# An antibody Fv against a bacterial DUF721 domain-containing protein

Target, the DUF721 domain-containing protein: MKRKKFSIKPSQIPDIKTVLNETLKGSSLRLLLNKGVIINLFNEIINSLNPIFNSTVKVEDLNLKTKIIVVNVKNSTVKNEIFMYRSYIMNMINEKAGKKVINKIIFK

Starting Fv, with heavy (H:) and light (L:) chains each numbered sequentially: VH: EVQLQQSGAELVRPGALVKLSCKASGFTSTNYLIHWVKQRPEQGLEWIGWILLGRGYSIYDPRFRGKASITADTSSNTAYLQLSSLTSEDAAVYYCATGRIGGGASFAYWGQGTTLTVSA VL: DIQMTQSPSSLFASLGGKVTITCKASQDIENLLAWFQHKPGKGPRLLIHYASTLQPGIPSRFSGSGSGRDYSFSISNLEPEDIATYYCLQLYAGSTFGGGTKLEIK

A model of the two together, with the target as the first chain:
Amino acid sequence: MKRKKFSIKPSQIPDIKTVLNETLKGSSLRLLLNKGVIINLFNEIINSLNPIFNSTVKVEDLNLKTKIIVVNVKNSTVKNEIFMYRSYIMNMINEKAGKKVINKIIFK
Amino acid sequence: EVQLQQSGAELVRPGALVKLSCKASGFTSTNYLIHWVKQRPEQGLEWIGWILLGRGYSIYDPRFRGKASITADTSSNTAYLQLSSLTSEDAAVYYCATGRIGGGASFAYWGQGTTLTVSA
Amino acid sequence: DIQMTQSPSSLFASLGGKVTITCKASQDIENLLAWFQHKPGKGPRLLIHYASTLQPGIPSRFSGSGSGRDYSFSISNLEPEDIATYYCLQLYAGSTFGGGTKLEIK
């Protein structure tokens, strides 16, 4: 059954609703769940956390199924420092995403 | 230069609550970790937890959950350690510590310690 | 939670000698380990971080090594000022101190 509001253009019955996300395939709502959006959240969080992370930490990979983000840190001193913040970084990514999208950060 | 100034010694009764403070200076940012450490002469050093000062986010050693609460006041660059339901096991010297920003070394700077005595 | 087993709990050594203290972690901590000196009436002092990196101002007679779960700390050419209790600390998941090693010099 559909809601009367959304689509509705006239006549649009069912096409939609919890199923909303599914009905809006390819929409901007899906951008909140794709790799690019999550990587941008990560970069935003570390950029605000400590300026030294800005130029030395780079996301290498993100697997949306396993919820593992892999980051490359070319400076061992920065790697050791950012490692201390990993629980905070994950907490903020998931909070801003509105659901659990990351459960592990791997630092290389 | 980074400095950590802790509040003065406390004498409290069993079952009471106490709040210790650690004021940080010499930082240009509030995004740094303040650790709390408990020291008893025959039991050595125990890590209690840390707080990310500018964000109010904290984590704890499981042994101190329910006993310790770490909070902060960003405007005064002060971290707090609150201890509840005090017993003789809580009598200790409590330290705060922090790291050099951008230097990779946690625990590089320590406060002078606060002695907590719990009188029966 | 990561447990740190530090050995020995106490040491007696001669001036000019060398001592070695070990810490074993319950899991791989990827060199995220520090060594501290603690003297009565003073706060702890960071000597070594990241297993082997000497803090600025710390004499080179202090050294650290190890990897994985197994770490060592040594003091060579012992001096009277080295009388203290020494601790390791893991920084991999939260933090955990070792039990400490009290060093006395004859």
């Amino acid at each position: 059954m559909k809601r009367k509001k959304f689509s509705i253009k006239p006549s649009q019955i069912p096409d939609i609703k919890t199923v909303l996300n599914e009905t809006l395939k390819g929409s901007s709502l899906r951008l909140l769940l794709n790799k690019g959006v999550i990587i941008n959240l990560f970069n935003e969080i570390i950029n605000s956390l400590n300026p030294i992370f800005n130029s030395t930490v780079k996301v290498e990979d993100l697997n949306l199924k396993t919820k593992i983000i892999v980051v490359n840190v070319k400076n061992s001193t920065v790697k050791n420092e950012i490692f201390m913040y990993r629980s905070y970084i994950m907490n903020m990514i998931n909070e801003k995403a509105g659901k659990k999208v990351i459960n592990k950060i791997i630092f290389k | 230069e980074v400095q950590l100034q802790q509040s003065g010694a406390e004498l409290v009764r069993p079952g009471a609550l106490v709040k210790l403070s650690c004021k940080a200076s010499g930082f240009t940012s509030t995004n740094y970790l303040i650790h709390w450490v408990k020291q008893r002469p025959e039991q050595g050093l125990e890590w209690i937890g840390w707080i990310l000062l500018g964000r109010g986010y904290s984590i704890y050693d499981p042994r101190f959950r329910g006993k310790a609460s770490i909070t902060a006041d960003t405007s005064s660059n002060t971290a707090y350690l609150q201890l509840s339901s005090l017993t003789s096991e809580d009598a200790a010297v409590y330290y705060c510590a922090t790291g050099r920003i951008g230097g990779g070394a946690s625990f590089a700077y320590w406060g002078q310690g606060t002695t907590l005595t719990v009188s029966a | 939670d990561i447990q740190m087993t530090q050995s020995p709990s106490s040491l007696f050594a001669s001036l000019g000698g060398k001592v070695t203290i070990t810490c074993k972690a319950s899991q791989d901590i990827e060199n995220l380990l520090a060594w501290f000196q603690h003297k009565p009436g003073k706060g702890p002092r960071l000597l070594i971080h990241y297993a082997s990196t000497l803090q600025p101002g710390i004499p080179s007679r202090f050294s650290g090594s190890g990897s994985g779960r197994d770490y060592s700390f040594s003091i060579s050419n012992l001096e009277p000022e080295d009388i203290a209790t020494y601790y390791c600390l893991q920084l991999y998941a939260g933090s955990t101190f070792g039990g400490g090693t009290k060093l006395e010099i004859k």

All structures and binding effects here were computed rather than measured, and they may be mistaken.

## CDR-H3 beside target E81

Following H:G104S, predicted binding was reduced relative to the starting design. The glycine had only grazed target T77 and E81, yet the variant could not be placed reliably on the target. Glycine permits backbone angles that serine disfavors, so loop shape may have mattered in this sequence context. The starting design remained the current lead.

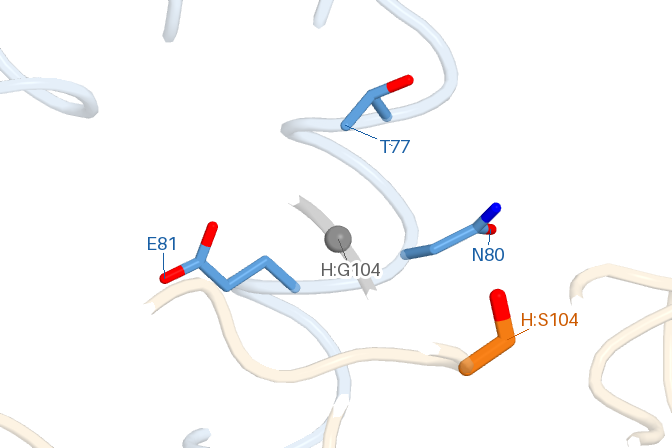
H:G104S laid onto the earlier pose near target T77, N80 and E81, with the old side chain gray, the new one orange and target residues blue. Each close-up shows one of several predicted models, with close polar atoms joined by dashes; the text follows the consensus of the predictions, so the two can differ.

With H:I101E in place, the binder appeared in the prediction to fall far short of the current lead. The isoleucine had sat lightly against target N50 and E81, and no dependable pose emerged for the glutamate. A negative charge beside E81 would plausibly be repelled. The mutation was dropped.

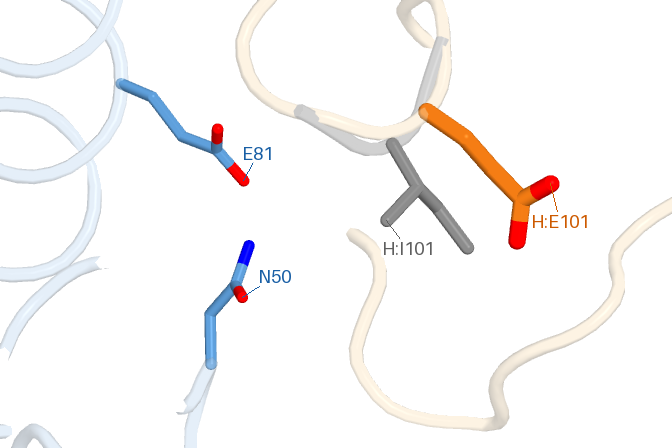
H:I101E with target N50 and E81.

## CDR-H2 and target S48 and Y88

The bottom line on H:R55I, H:G56D, H:I101P and L:L32F together was poorer predicted binding. H:R55 had hydrogen-bonded to the side chain and backbone of target S48 while lying against Y88, and isoleucine cannot supply those bonds. H:G56 had no steady contact, H:I101 only slight ones, and L:L32 had rested on target F83. The variant's pose was uncertain, no single mutation could be blamed, and none was kept.

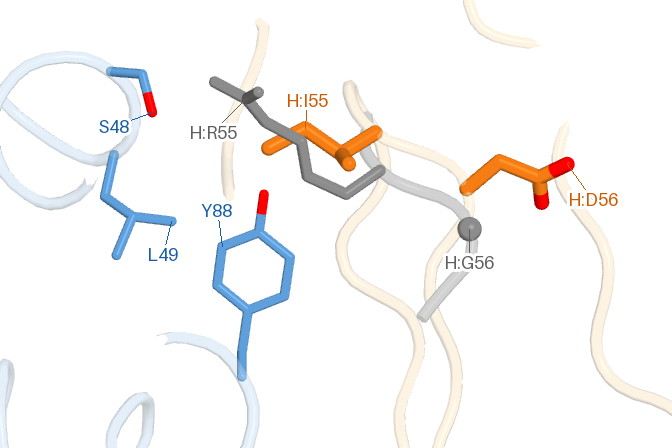
H:R55I and H:G56D with target S48, L49 and Y88.

The next change combined H:N31M, H:R55F, H:Y57T and L:A93D, and the modelled hold on the target became much looser. H:N31 had hydrogen-bonded to the backbone of target S48 and L49, H:Y57 had covered S87, Y88 and N91, and L:A93 had brushed R86. No credible pose was found. Removing the polar groups of H:N31 and H:R55 while shrinking H:Y57 probably left this patch poorly supported. The current lead stood.

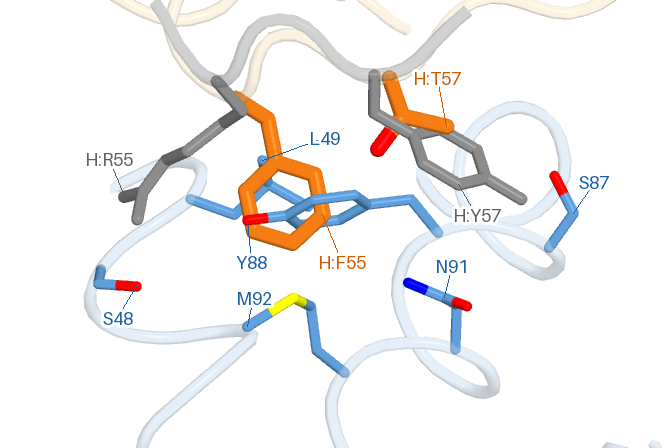
H:R55F and H:Y57T laid onto the earlier pose, with target S48, L49, S87, Y88, N91 and M92.

## The target helix from N80 to Y88

The L:Y50S variant was set against the current lead, and its predicted binding was about the same. The tyrosine had leaned on target N80, which serine scarcely reached, and H:N31 lost its bond to the S48 backbone. Neither contact seemed essential, but the mutation was not adopted.

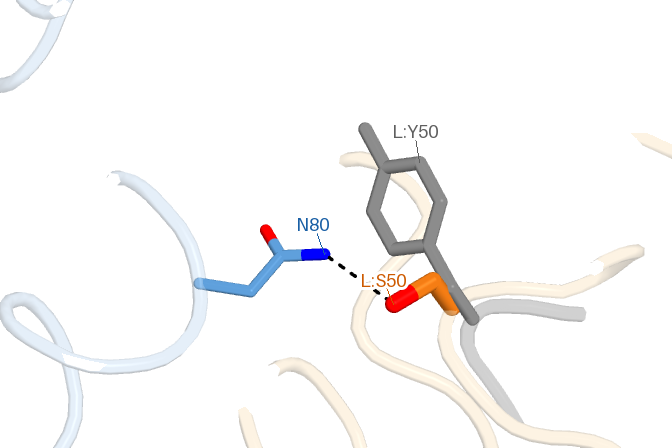
L:Y50S with target N80.

The binder with H:L33W, H:I101S, L:L32Y and L:Y50F was a stronger predicted hit than the current lead. H:W33 kept the leucine's contacts with target M84 and Y85, and L:Y32 stayed on F83. H:S101 made no steady contact, and L:F50 only skimmed N80. H:R55 gained a hydrogen bond to Y88, while the bonds from H:N31 to S48 and H:G102 to E81 disappeared, as did L:L91's packing on M84.

Larger rings may have covered the hydrophobic M84, Y85 and F83 better, although no mutation was isolated. All four were carried forward as the current lead.

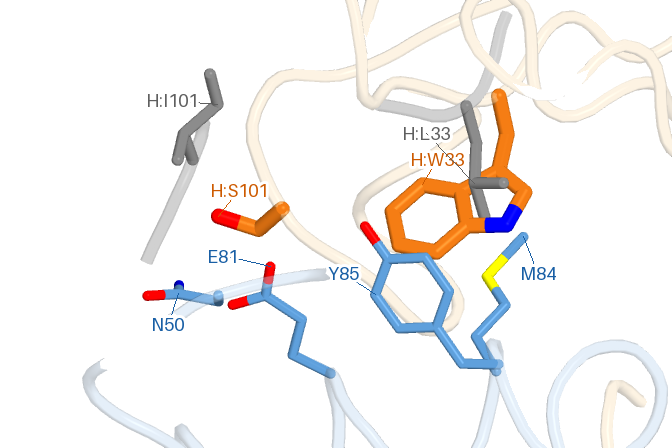
H:L33W and H:I101S with target N50, E81, M84 and Y85.

Following H:N31L, H:R55Q and L:Y32L, predicted binding was sharply reduced. The pose became unreliable, leaving the new contacts unknown. Leucine could not reproduce H:N31's side-chain bond to the target L49 backbone, and L:32 gave up its ring beside F83. Glutamine, though polar, is shorter than arginine and uncharged, so it may have failed to bridge S48 and Y88. The set was discarded.

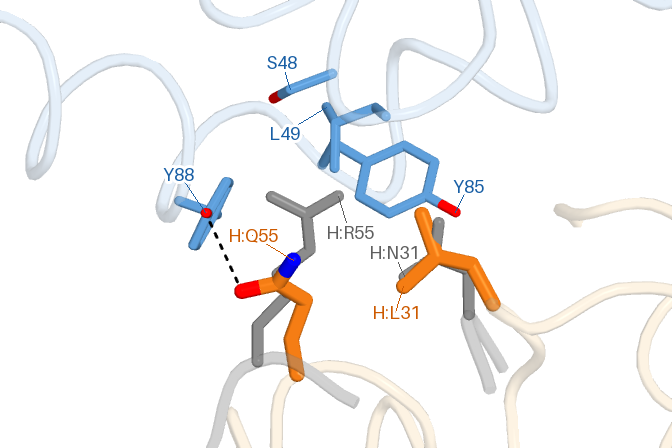
H:R55Q and H:N31L with target S48, L49, Y85 and Y88.

With H:L52I, H:Y57F and H:S106Y in place, the modelled binder appeared to underperform the current lead. H:I52 still met target Y85 and Y88. H:F57 retained the packing on S87, Y88 and N91 but lacked the tyrosine's hydrogen bond to the S87 backbone. H:Y106 kept the serine's contact with M84 and added packing and a hydrogen bond at N80, while H:H35 reached M84 and H:R55 settled against S48. These largely preserved or expanded contacts did not explain the decline, and the mutations were left behind.

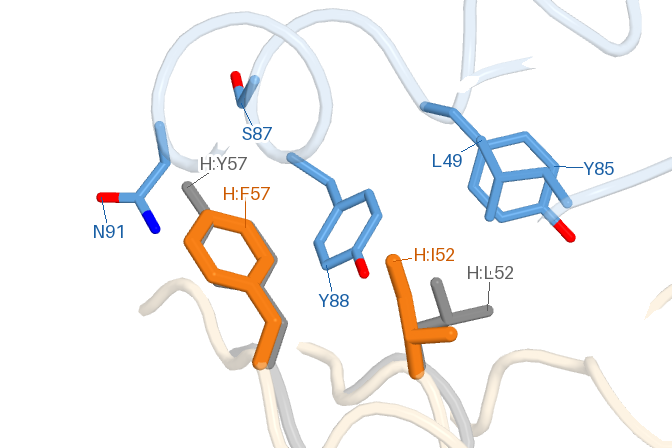
H:Y57F and H:L52I with target L49, Y85, S87, Y88 and N91.

For H:W33R, H:R55V, L:Y32L and L:F50P, the bottom line was far poorer predicted binding, with no trustworthy pose. A charged residue replaced the tryptophan over target M84 and Y85, and valine removed the groups bonding to S48 and Y88. The light chain lost its rings at F83 and near N80. Any of these could have contributed, and the current lead was retained.

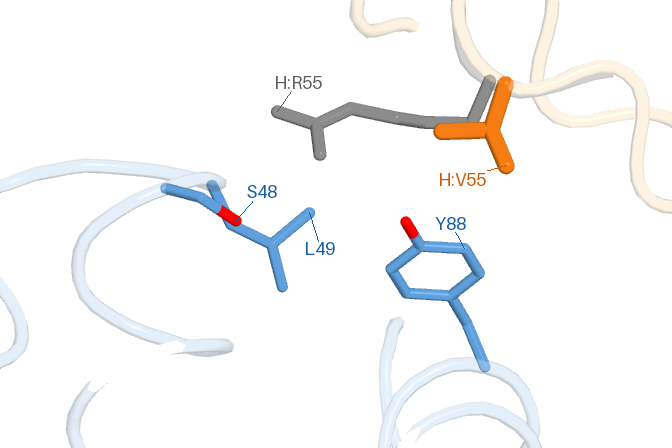
H:R55V laid onto the earlier pose, with target S48, L49 and Y88.

## CDR-L3 and CDR-H3

The change L:Y92Q gave a looser predicted hold on the target. The backbone hydrogen bond to target R86 survived, as it needs no particular side chain, but the packing on F83 was lost. Polar glutamine was probably a poor partner for that ring, and tyrosine was kept.

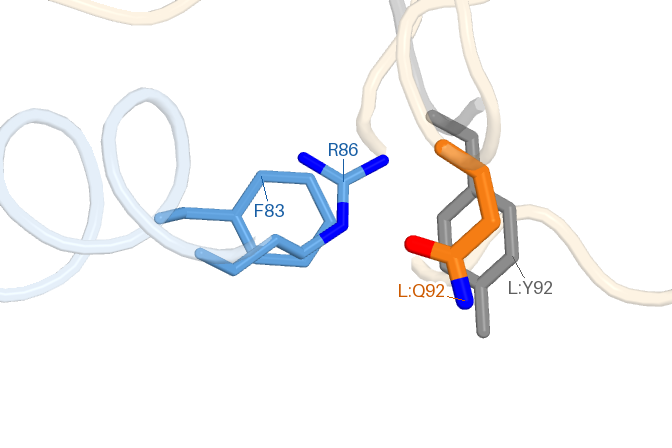
L:Y92Q with target F83 and R86.

Set against the current lead, the H:G103E variant showed superior predicted binding. The glycine had lain just within reach of target N80 and M84, whereas the glutamate made only a glancing contact with T77. The gains came elsewhere: H:S101 formed hydrogen bonds to N50 and E81, and H:R55 packed against S48. This suggested an indirect effect, perhaps a repositioned CDR-H3. The variant became the current lead.

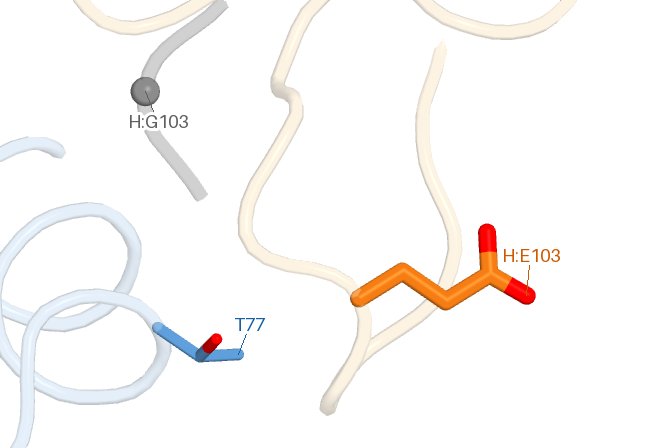
H:G103E with target T77, the old binder laid onto the new pose.

The binder carrying H:G104S, H:A105P and H:S106P was predicted to be a stronger hit than the current lead. H:P106 nestled against target N80 and M84, where the serine had only grazed M84. H:S104 gave up the glycine's backbone bond to N80, and both it and the previously uninvolved H:105 lightly touched T77. H:W33 extended to E81, H:S101 added a backbone bond to N50, and framework L:H49 bonded to S76. Meanwhile H:Y57 lost its S87 bond and N91 packing, and L:F50 left N80.

The prolines may have stiffened the loop in a suitable shape. H:G104S had been unfavorable alone in the starting design, so it was either helped by its new neighbors or outweighed by them. All three entered the current lead.

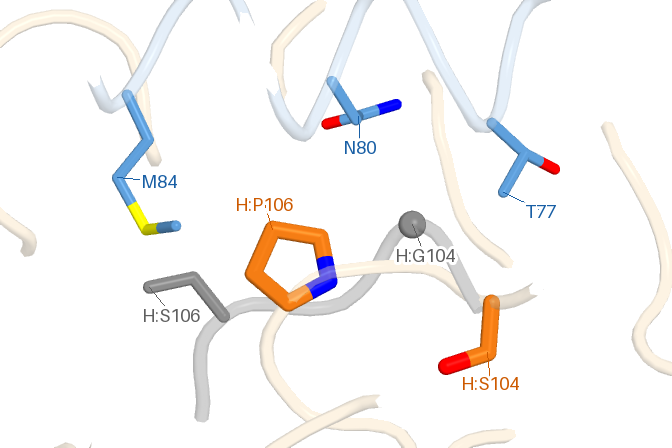
H:S106P and H:G104S with target T77, N80 and M84.

Following H:N31Q, H:W50N, H:L52K and H:G102R, predicted binding fell steeply and no pose was well supported. H:N31 had rested on target L49, H:W50 on M84 and Y85, and H:L52 on Y85 and Y88, while the H:G102 backbone had bonded to E81. Polar replacements probably suited the hydrophobic patch badly, and arginine may have crowded the loop, but these effects could not be separated. None was carried forward.

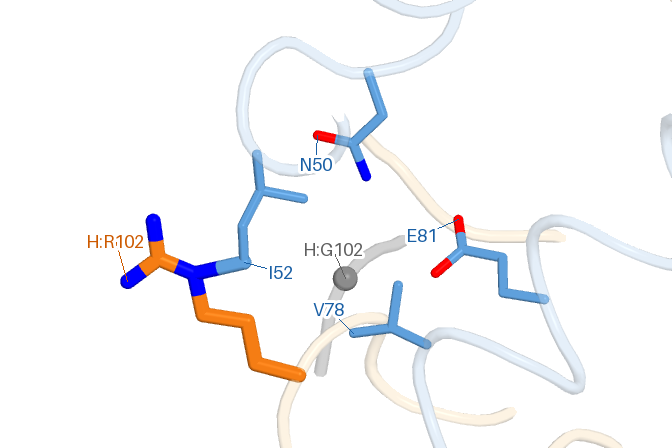
H:G102R with target N50, I52, V78 and E81.

With L:Y92L in place, the binder appeared weaker than the current lead in the prediction. Leucine preserved both the packing on target F83 and the backbone bond to R86, while H:H35 reached M84 and H:Y57 bonded to the Y88 backbone. The contacts offered no clear explanation. Together with the glutamine result, this hinted that F83 preferred an aromatic partner, and tyrosine stayed.

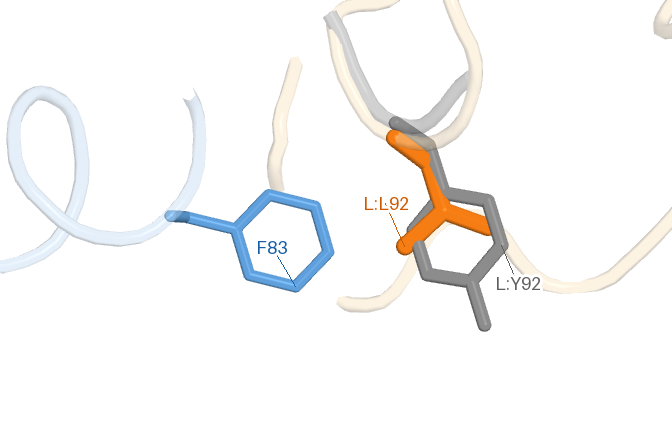
L:Y92L with target F83.

The bottom line on H:S101K was much poorer predicted binding. The serine's hydrogen bonds to target N50 and E81 gave way to marginal contacts with L49, N50 and E81. H:N31 also lost its packing on L49, and L:Y32 on N80. Lysine formed no salt bridge to E81, and since glutamate had also fared badly here, the site probably had little tolerance for long, charged side chains. The mutation was rejected.

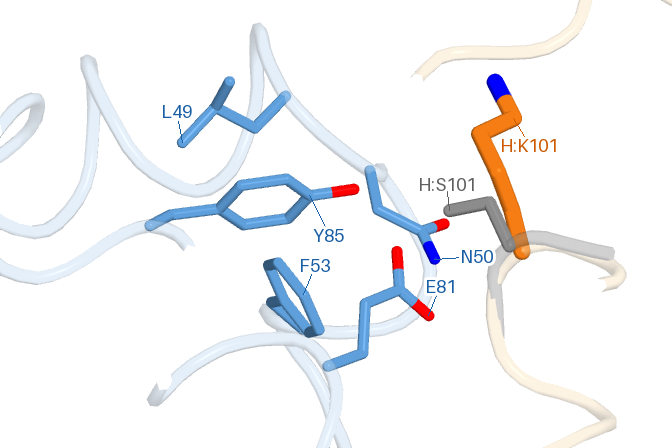
H:S101K with target L49, N50, F53, E81 and Y85.

## The interface as a whole

The best design carried H:L33W, H:I101S, H:G103E, H:G104S, H:A105P, H:S106P, L:L32Y and L:Y50F. It was predicted to bind far better than the starting Fv, with a confidently modelled interface.

Final sequence: VH: EVQLQQSGAELVRPGALVKLSCKASGFTSTNYWIHWVKQRPEQGLEWIGWILLGRGYSIYDPRFRGKASITADTSSNTAYLQLSSLTSEDAAVYYCATGRSGESPPFAYWGQGTTLTVSA VL: DIQMTQSPSSLFASLGGKVTITCKASQDIENYLAWFQHKPGKGPRLLIHFASTLQPGIPSRFSGSGSGRDYSFSISNLEPEDIATYYCLQLYAGSTFGGGTKLEIK

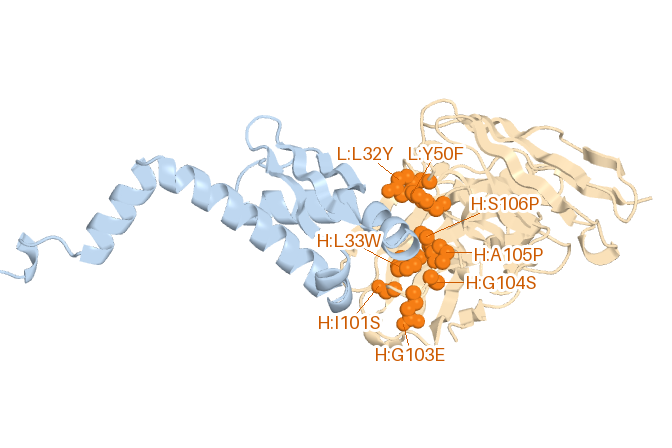
The final complex, with the target pale blue, the binder pale orange and side chains that differ from the start as orange spheres.

The predictions favored aromatic and hydrophobic cover for target F83, M84, Y85 and Y88, supplied by H:W33, H:W50, H:L52, H:Y57, L:Y32 and L:Y92. Tyrosine at L:92 had the most direct support, since both single replacements were worse. L:50 seemed more permissive.

At the polar edges, they favored H:R55 bridging target S48 and Y88, with H:N31 beside L49. Every variant replacing either residue lost its reliable pose, though always alongside other mutations. In CDR-H3 they favored a small hydrogen-bonding serine at H:101 facing N50 and E81, the H:G102 backbone bond to E81, and H:E103 followed by the serine and prolines at H:104 to H:106.

They argued against long, charged residues at H:101 and, less directly, against polar replacements over M84 and Y85. Added contacts alone did not ensure better predicted binding, and CDR-H3 mutations were best judged in the context of the whole loop.